Student: How can a binder cover an exposed patch of methionine, isoleucine and proline while accommodating the charged side chains around it? That is the problem on this YCII-related domain-containing protein from Bacteroidota.

The target sequence is: MPHYMLKLVPCRPSFAQDMTDAERAVMMEHIAYWKPYLEDGTMIVFGPVADPAGAYGLGIVAVDSEEQAKQLMADDPASKINTYEYYPMRAVTKG

The starting minibinder is: SSEKEKAQDTVLEYFAEQAENLIQQLRQAESMEMLALLRNLYPWIKGNVDFFEKKGYDPEKVRKLYEQLAEIEREIERAERRLRQ

The predicted pose of the binder on its target:
């Protein structure tokens, strides 16, 4: 099954430190959005990466197509305030 | 509703795990560069815990998160002392 690395780029470099209440609410919806996909194995792992060039969100999804990866990103509430990039990846996974 | 409570619990559990992982990483940090990266995660966790308190999430779980934040602060201090020797 193909894997894609999803990169959620914040709208500003300081986003993680200075989110507004509205932005925090969206990011809580974002976490809740991915939880059932973690449980069914579509999302392998997600969370923030403390890159010195700027923090960002990382997710790795196992899907049948690029179109499915795009739909998952489009359905994420965080896509309304932050920008997704994505790249195909060749993953070796447990099991 | 019970679905809102489940979503809140999901988020609270997520941040409890993130705080515990940060504590473990701080204890194992082997360079000032790694310590600097790890300590930048603290304002992110703290800001979200403050938001949970403000919005009235489960007060017992929020209290436990604040205990984890205090431990993170102590571990940052311990790592600074350890790595400056």
């Amino acid at each position: 099954m193909p894997h894609y690395m999803l990169k959620l780029v914040p709208c500003r470099p300081s986003f993680a430190q200075d989110m507004t209440d509205a932005e925090r609410a969206v990011m809580m919806e974002h976490i809740a959005y991915w939880k059932p996909y973690l449980e069914d194995g579509t999302m392998i792992v997600f969370g923030p990466v403390a890159d010195p060039a700027g923090a960002y969100g990382l997710g790795i999804v196992a899907v049948d197509s690029e179109e499915q990866a795009k739909q998952l990103m489009a359905d994420d509430p965080a896509s309304k305030i932050n920008t997704y990039e994505y790249y195909p990846m060749r993953a070796v996974t447990k099991g | 509703s019970s679905e809102k409570e489940k979503a809140q619990d999901t988020v609270l559990e997520y941040f409890a795990e993130q705080a515990e992982n940060l504590i473990q990483q701080l204890r194992q940090a082997e360079s000032m560069e790694m310590l600097a990266l790890l300590r930048n995660l603290y304002p992110w966790i703290k800001g979200n815990v403050d938001f949970f308190e403000k919005k009235g999430y489960d007060p017992e779980k929020v209290r436990k998160l604040y205990e984890q934040l205090a431990e993170i602060e102590r571990e940052i201090e311990r790592a600074e002392r350890r790595l400056r020797q």

Tutor: It lays two helices across the patch. All structures and effects of changes here are inferred from computer predictions, and none is measured. Each candidate alters the parent, meaning the best binder so far.

Student: What does L37Y/Y57F do?

Tutor: Binder Leu37 rests on target Pro52, and Tyr57 grazes target Met28. The candidate underperforms in silico. Tyr37 keeps the proline contact and Phe57 meets Met28, but binder Phe15 and Phe52 lose that methionine, possibly a poor trade.

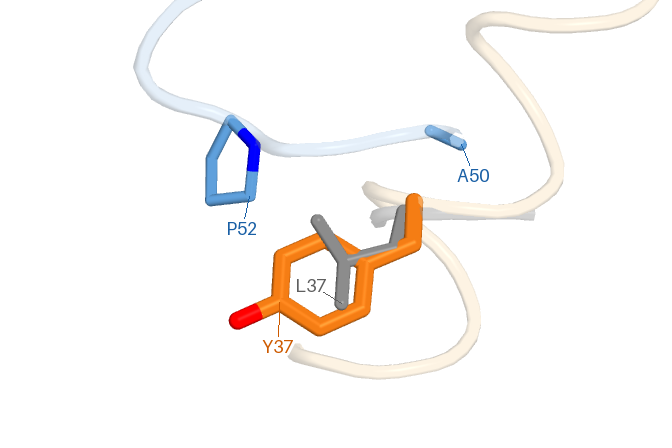
L37Y is shown with the old side chain gray, the new one orange, and target Ala50 and Pro52 blue. Throughout, dashed lines are the polar contacts of just the one model drawn; the description keeps to bonds found in a majority of the models.

Student: And F51V?

Tutor: Binder Phe51 spans target Asp21, Arg24 and Ala25. Valine comes out far behind in the prediction, with no reliable placement of the binder. It is probably too short to replace the ring.

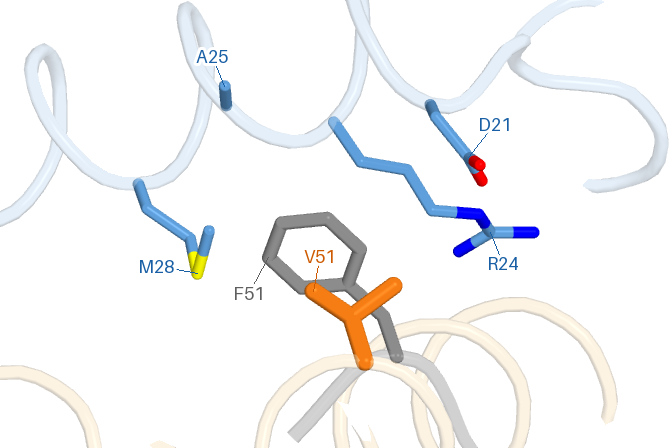
F51V is shown with target Asp21, Arg24, Ala25 and Met28.

Student: What about T10Q/N48D?

Tutor: Binder Thr10 touches target Lys35, while Asn48 hydrogen-bonds to target Arg24 and touches Met28. This is a poorer predicted binder. Gln10 retains its contact and Asp48 forms a salt bridge with Arg24, so the contacts leave the decline unexplained.

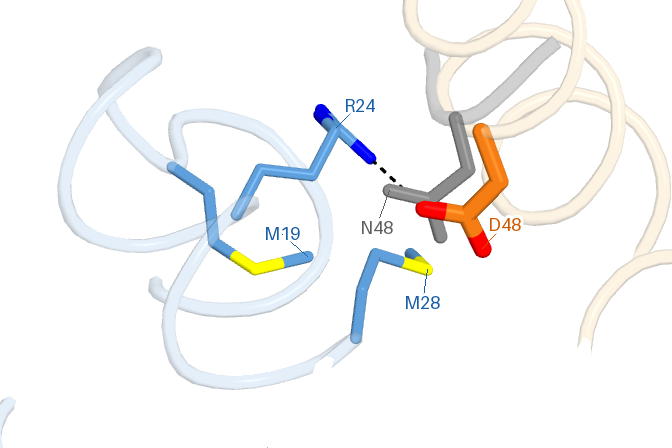
N48D appears beside target Met19, Arg24 and Met28.

Student: How does Y14I/G47D fare?

Tutor: Binder Tyr14 lies against target Ile31 and Phe46, and Gly47 skims target Arg24. The pair underperforms badly in silico. Ile14 loses Phe46, Asp47 hardly engages, and binder Leu37 and Leu41 lose their target loop contacts. Either change could be responsible.

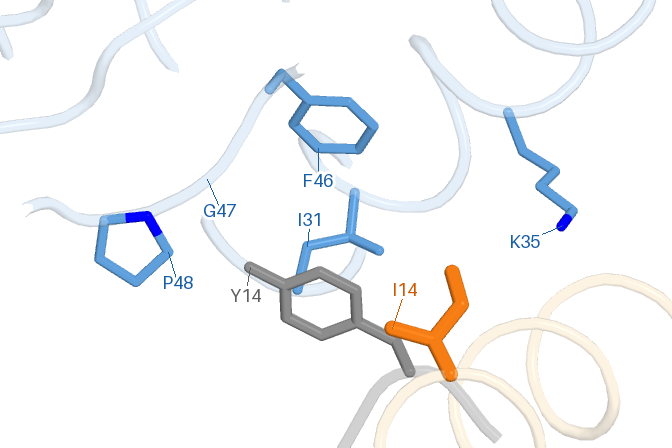
Y14I is shown with target Ile31, Lys35 and Phe46.

Student: And L37F/G47S/F51L?

Tutor: The original residues meet target Pro52, the edge of Arg24, and the helix around Arg24, respectively. The candidate falls far behind in the prediction. No dependable complex emerges, so contacts cannot assign blame.

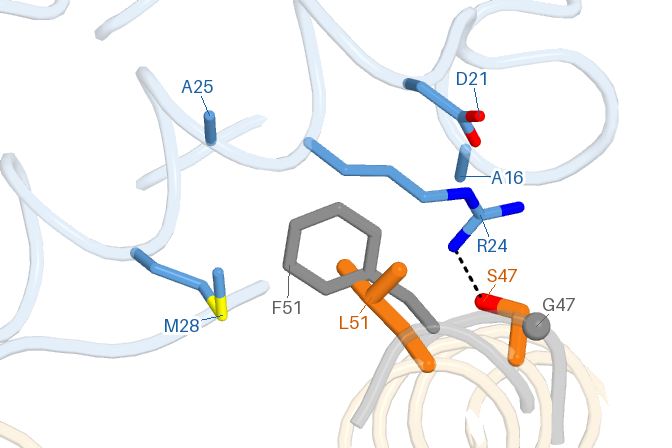
F51L/G47S appears with target Ala16, Asp21, Arg24 and Ala25.

Student: What happens with F15V/L37I/G47Y?

Tutor: Binder Phe15 covers target Met28 and Ile31, while Leu37 touches target Pro52 and Gly47 brushes Arg24. This is a much poorer predicted binder, with its placement uncertain. Losing the ring may matter, though nothing isolates it.

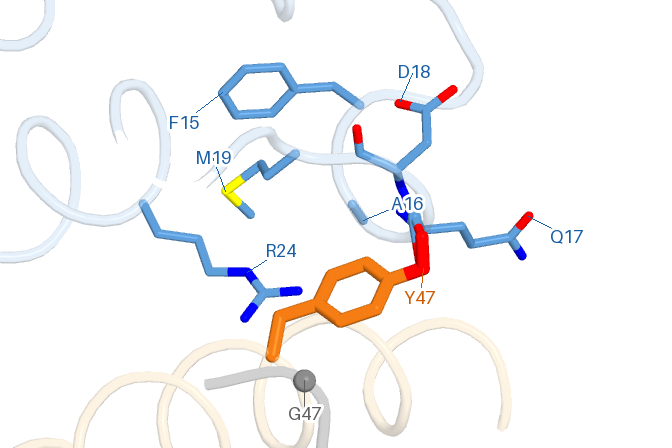
G47Y is shown near target Ala16, Gln17 and Arg24.

Student: What of V11L/L37F/K55D?

Tutor: Binder Val11 sits against target Met28 and Ile31, Leu37 against Pro52, and Lys55 just reaches Asp21. In silico, the candidate underperforms by a wide margin. Leu11 and Phe37 keep their partners, Asp55 has no stable one, and binder Phe15 and Phe51 lose contacts. Added bulk may shift the helices.

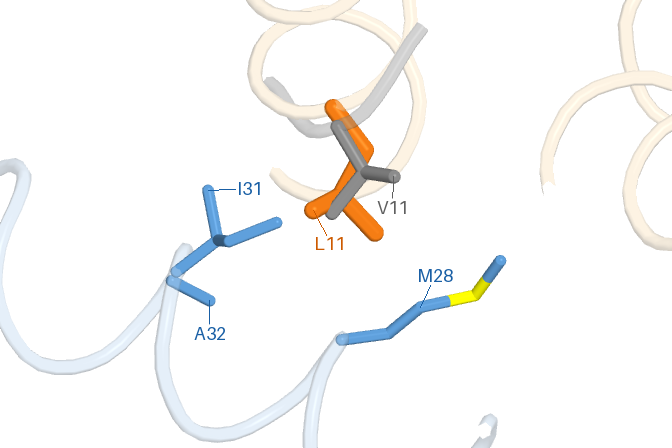
V11L appears with target Met28, Ile31 and Ala32.

Student: And Y14M alone?

Tutor: It replaces the ring lying on target Ile31 and Phe46, and comes out far behind in the prediction. Methionine reaches both, but binder Val11 loses target Met28. The site seems to prefer tyrosine's broad, rigid shape.

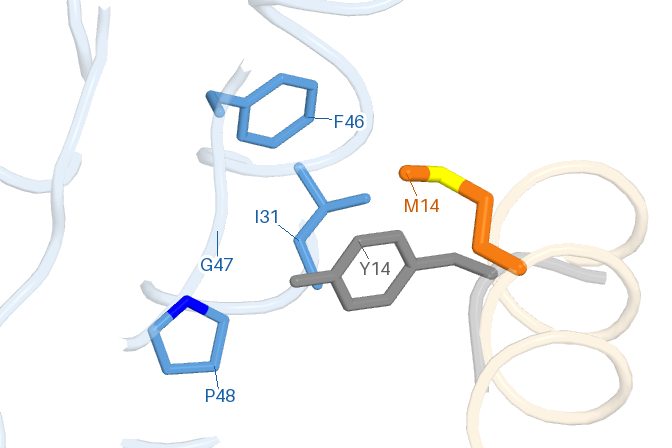
Y14M is shown with target Ile31, Phe46 and Pro48.

Student: How about L37F/F51R?

Tutor: Binder Leu37 covers target Pro52, and Phe51 the helix around target Arg24. The result is a far poorer predicted binder with no trustworthy arrangement. Every candidate lacking Phe51 shares that fate, suggesting the ring is an anchor.

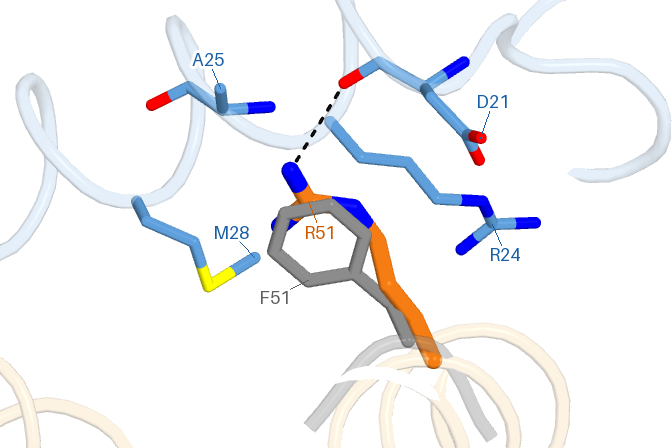
F51R appears beside target Asp21, Arg24, Ala25 and Met28.

Student: What does N48S do?

Tutor: Binder Asn48 hydrogen-bonds to target Arg24 and leans on Met28. Serine outperforms it in silico and joins the parent. The hydrogen bond survives, binder Phe51 gains Met28, and binder Pro43 reaches target Gln17. A smaller side chain may let the helix settle closer.

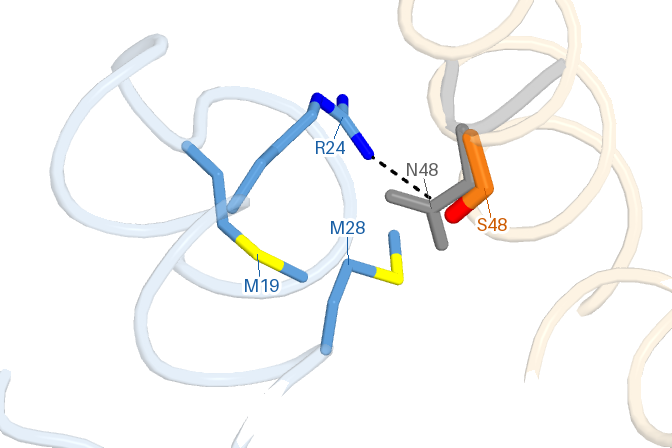
N48S is shown with target Met19, Arg24 and Met28.

Student: And G47Y by itself?

Tutor: Binder Gly47 only skims target Arg24. Tyrosine comes out behind in the prediction. It meets target Gln17 while binder Pro43 loses that contact, perhaps because the ring crowds it out.

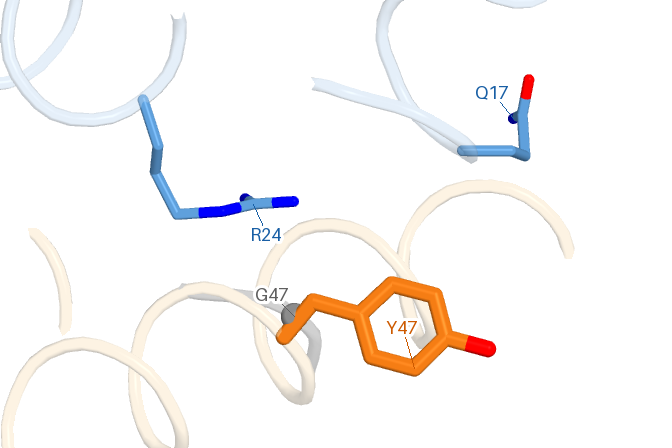
G47Y appears with target Gln17 and Arg24.

Student: What about E13Q/L37M/G47D?

Tutor: Binder Glu13 and Gly47 graze target Lys35 and Arg24, respectively, and Leu37 rests on Pro52. This candidate underperforms in silico. Met37 keeps the proline, Gln13 has no lasting contact, and Asp47 brushes target Gln17 and Arg24. Binder Pro43 again loses Gln17, which may contribute.

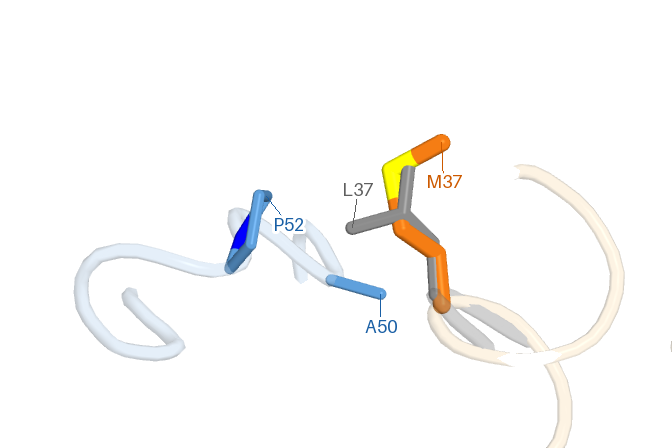
L37M is shown with target Ala50 and Pro52.

Student: How does A7M/F52M fare?

Tutor: Binder Ala7 makes no consistent contact, while Phe52 lies on target Met28. The candidate is a better predicted binder, and both changes carry forward. Met7 reaches target Ala32, and Met52 only grazes Met28. Extending the nonpolar contact plausibly helps, although neither change is tested alone.

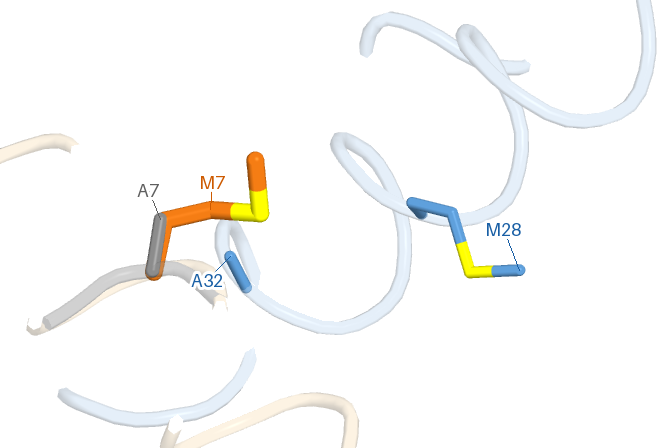
A7M appears near target Met28 and Ala32.

Student: And V11P/R39K/N40D?

Tutor: Binder Val11 touches target Met28 and Ile31, Arg39 has no regular partner, and Asn40 makes a backbone hydrogen bond with target Gln17. The trio comes out behind in the prediction. Pro11 loses Ile31, Lys39 stays unengaged, and Asp40 loses the bond. Proline may also distort the first helix.

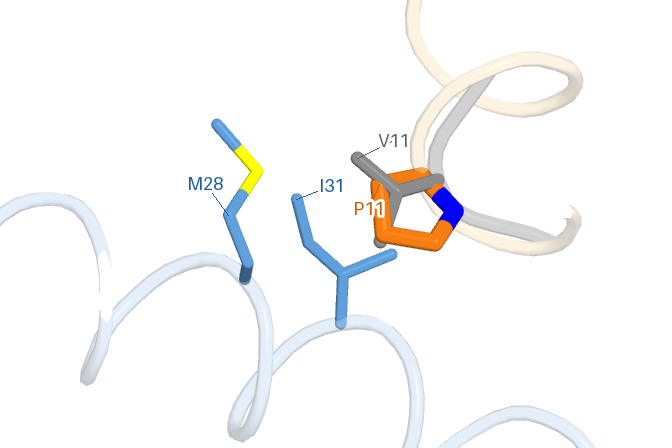
V11P is shown with target Met28 and Ile31.

Student: What about V11L alone?

Tutor: The parent's valine fits against target Met28 and Ile31. Leucine underperforms it in silico. Both contacts persist, but binder Asn40 loses its bond to target Gln17, and binder Trp44 leaves target Ala16. The longer side chain may tilt the binder.

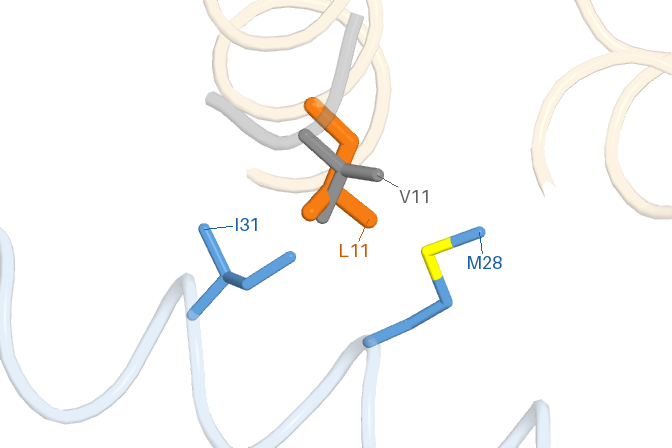
V11L appears beside target Met28 and Ile31.

Student: What happens with T10I/V11T/N21Q?

Tutor: Binder Thr10 meets target Lys35, Val11 meets Met28 and Ile31, and Asn21 has no stable contact. This candidate comes out ahead in the prediction and becomes the parent. Ile10 adds target Ala32, Thr11 keeps valine's partners, and Gln21 remains unengaged. Binder Met7, Gln18 and Met52 gain target Glu29, Pro48 and Met28, respectively. The Asn40 bond and Trp44's contact with target Ala16 disappear here too, so those losses alone cannot explain the V11L result. Broader packing may compensate, but the credit belongs to the set.

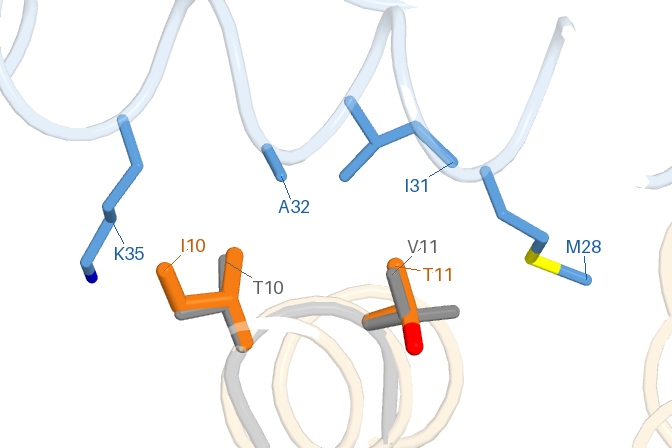
T10I/V11T is shown with target Met28, Ile31, Ala32 and Lys35.

Student: And I10K?

Tutor: Binder Ile10 covers target Ala32 and Lys35. Lysine makes a far poorer predicted binder. It keeps Lys35 and forms a salt bridge with target Glu39, but gives up Ala32, while binder Thr11 loses both partners and Met7 loses target Glu29. An exposed charge pair apparently cannot repay that lost packing.

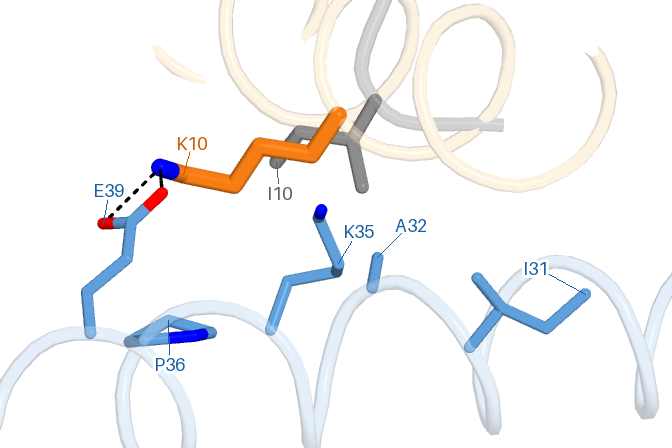
I10K appears with target Ala32, Lys35 and Glu39.

Student: What does E13D do?

Tutor: Binder Glu13 scarcely reaches target Lys35. The candidate is about level in the prediction, and the parent stays. Asp13 makes no persistent contact, suggesting that this peripheral touch matters little.

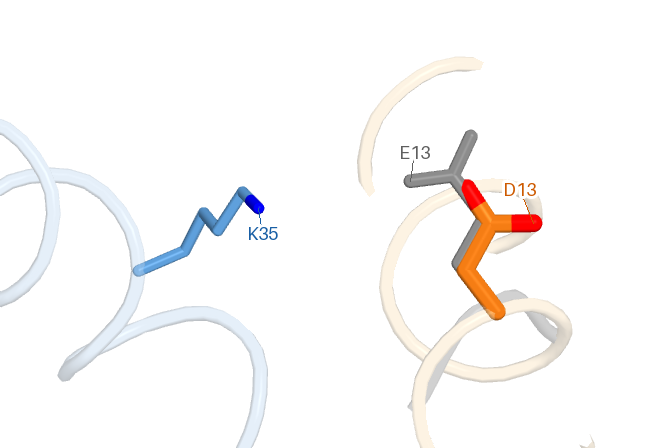
E13D is shown near target Lys35.

Student: Which design is best overall?

Tutor: The one carrying A7M/T10I/V11T/N21Q/N48S/F52M far outperforms the start in silico, with a confidently modelled interface. Its sequence is: SSEKEKMQDITLEYFAEQAEQLIQQLRQAESMEMLALLRNLYPWIKGSVDFMEKKGYDPEKVRKLYEQLAEIEREIERAERRLRQ

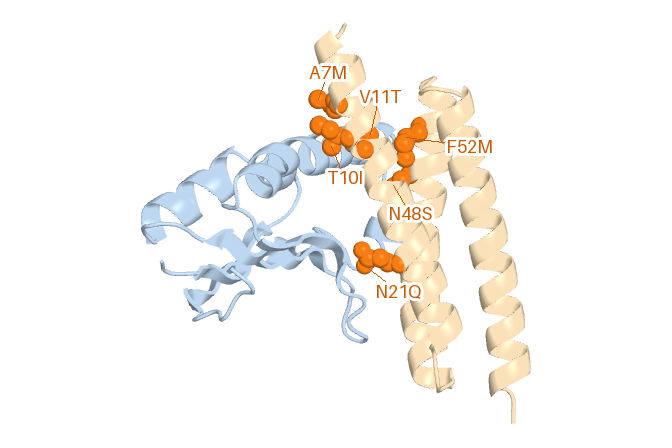
The final complex shows the target in pale blue, the binder in pale orange, and side chains differing from the start as orange spheres.

Student: So what does this target want from a binder?

Tutor: The predictions favor broad, largely nonpolar coverage of the target helix. Aromatic rings appear central: binder Phe51 over target Asp21, Arg24, Ala25 and Met28, Tyr14 against target Ile31 and Phe46, and probably Phe15 on target Met28 and Ile31. Binder Met7 and Ile10 extend that coverage around target Ala32, while Leu37 and Leu41 cover the loop around target Ala50.

Between these, the predictions favor compact binder residues: threonine or valine at 11, glycine at 47, and serine at 48 to hydrogen-bond with target Arg24. Binder Lys54 keeps a salt bridge with target Asp21 at the rim. The changes to avoid, by these predictions, are removing the rings at 14 and 51, enlarging 11 or 47, and trading packing for a new salt bridge.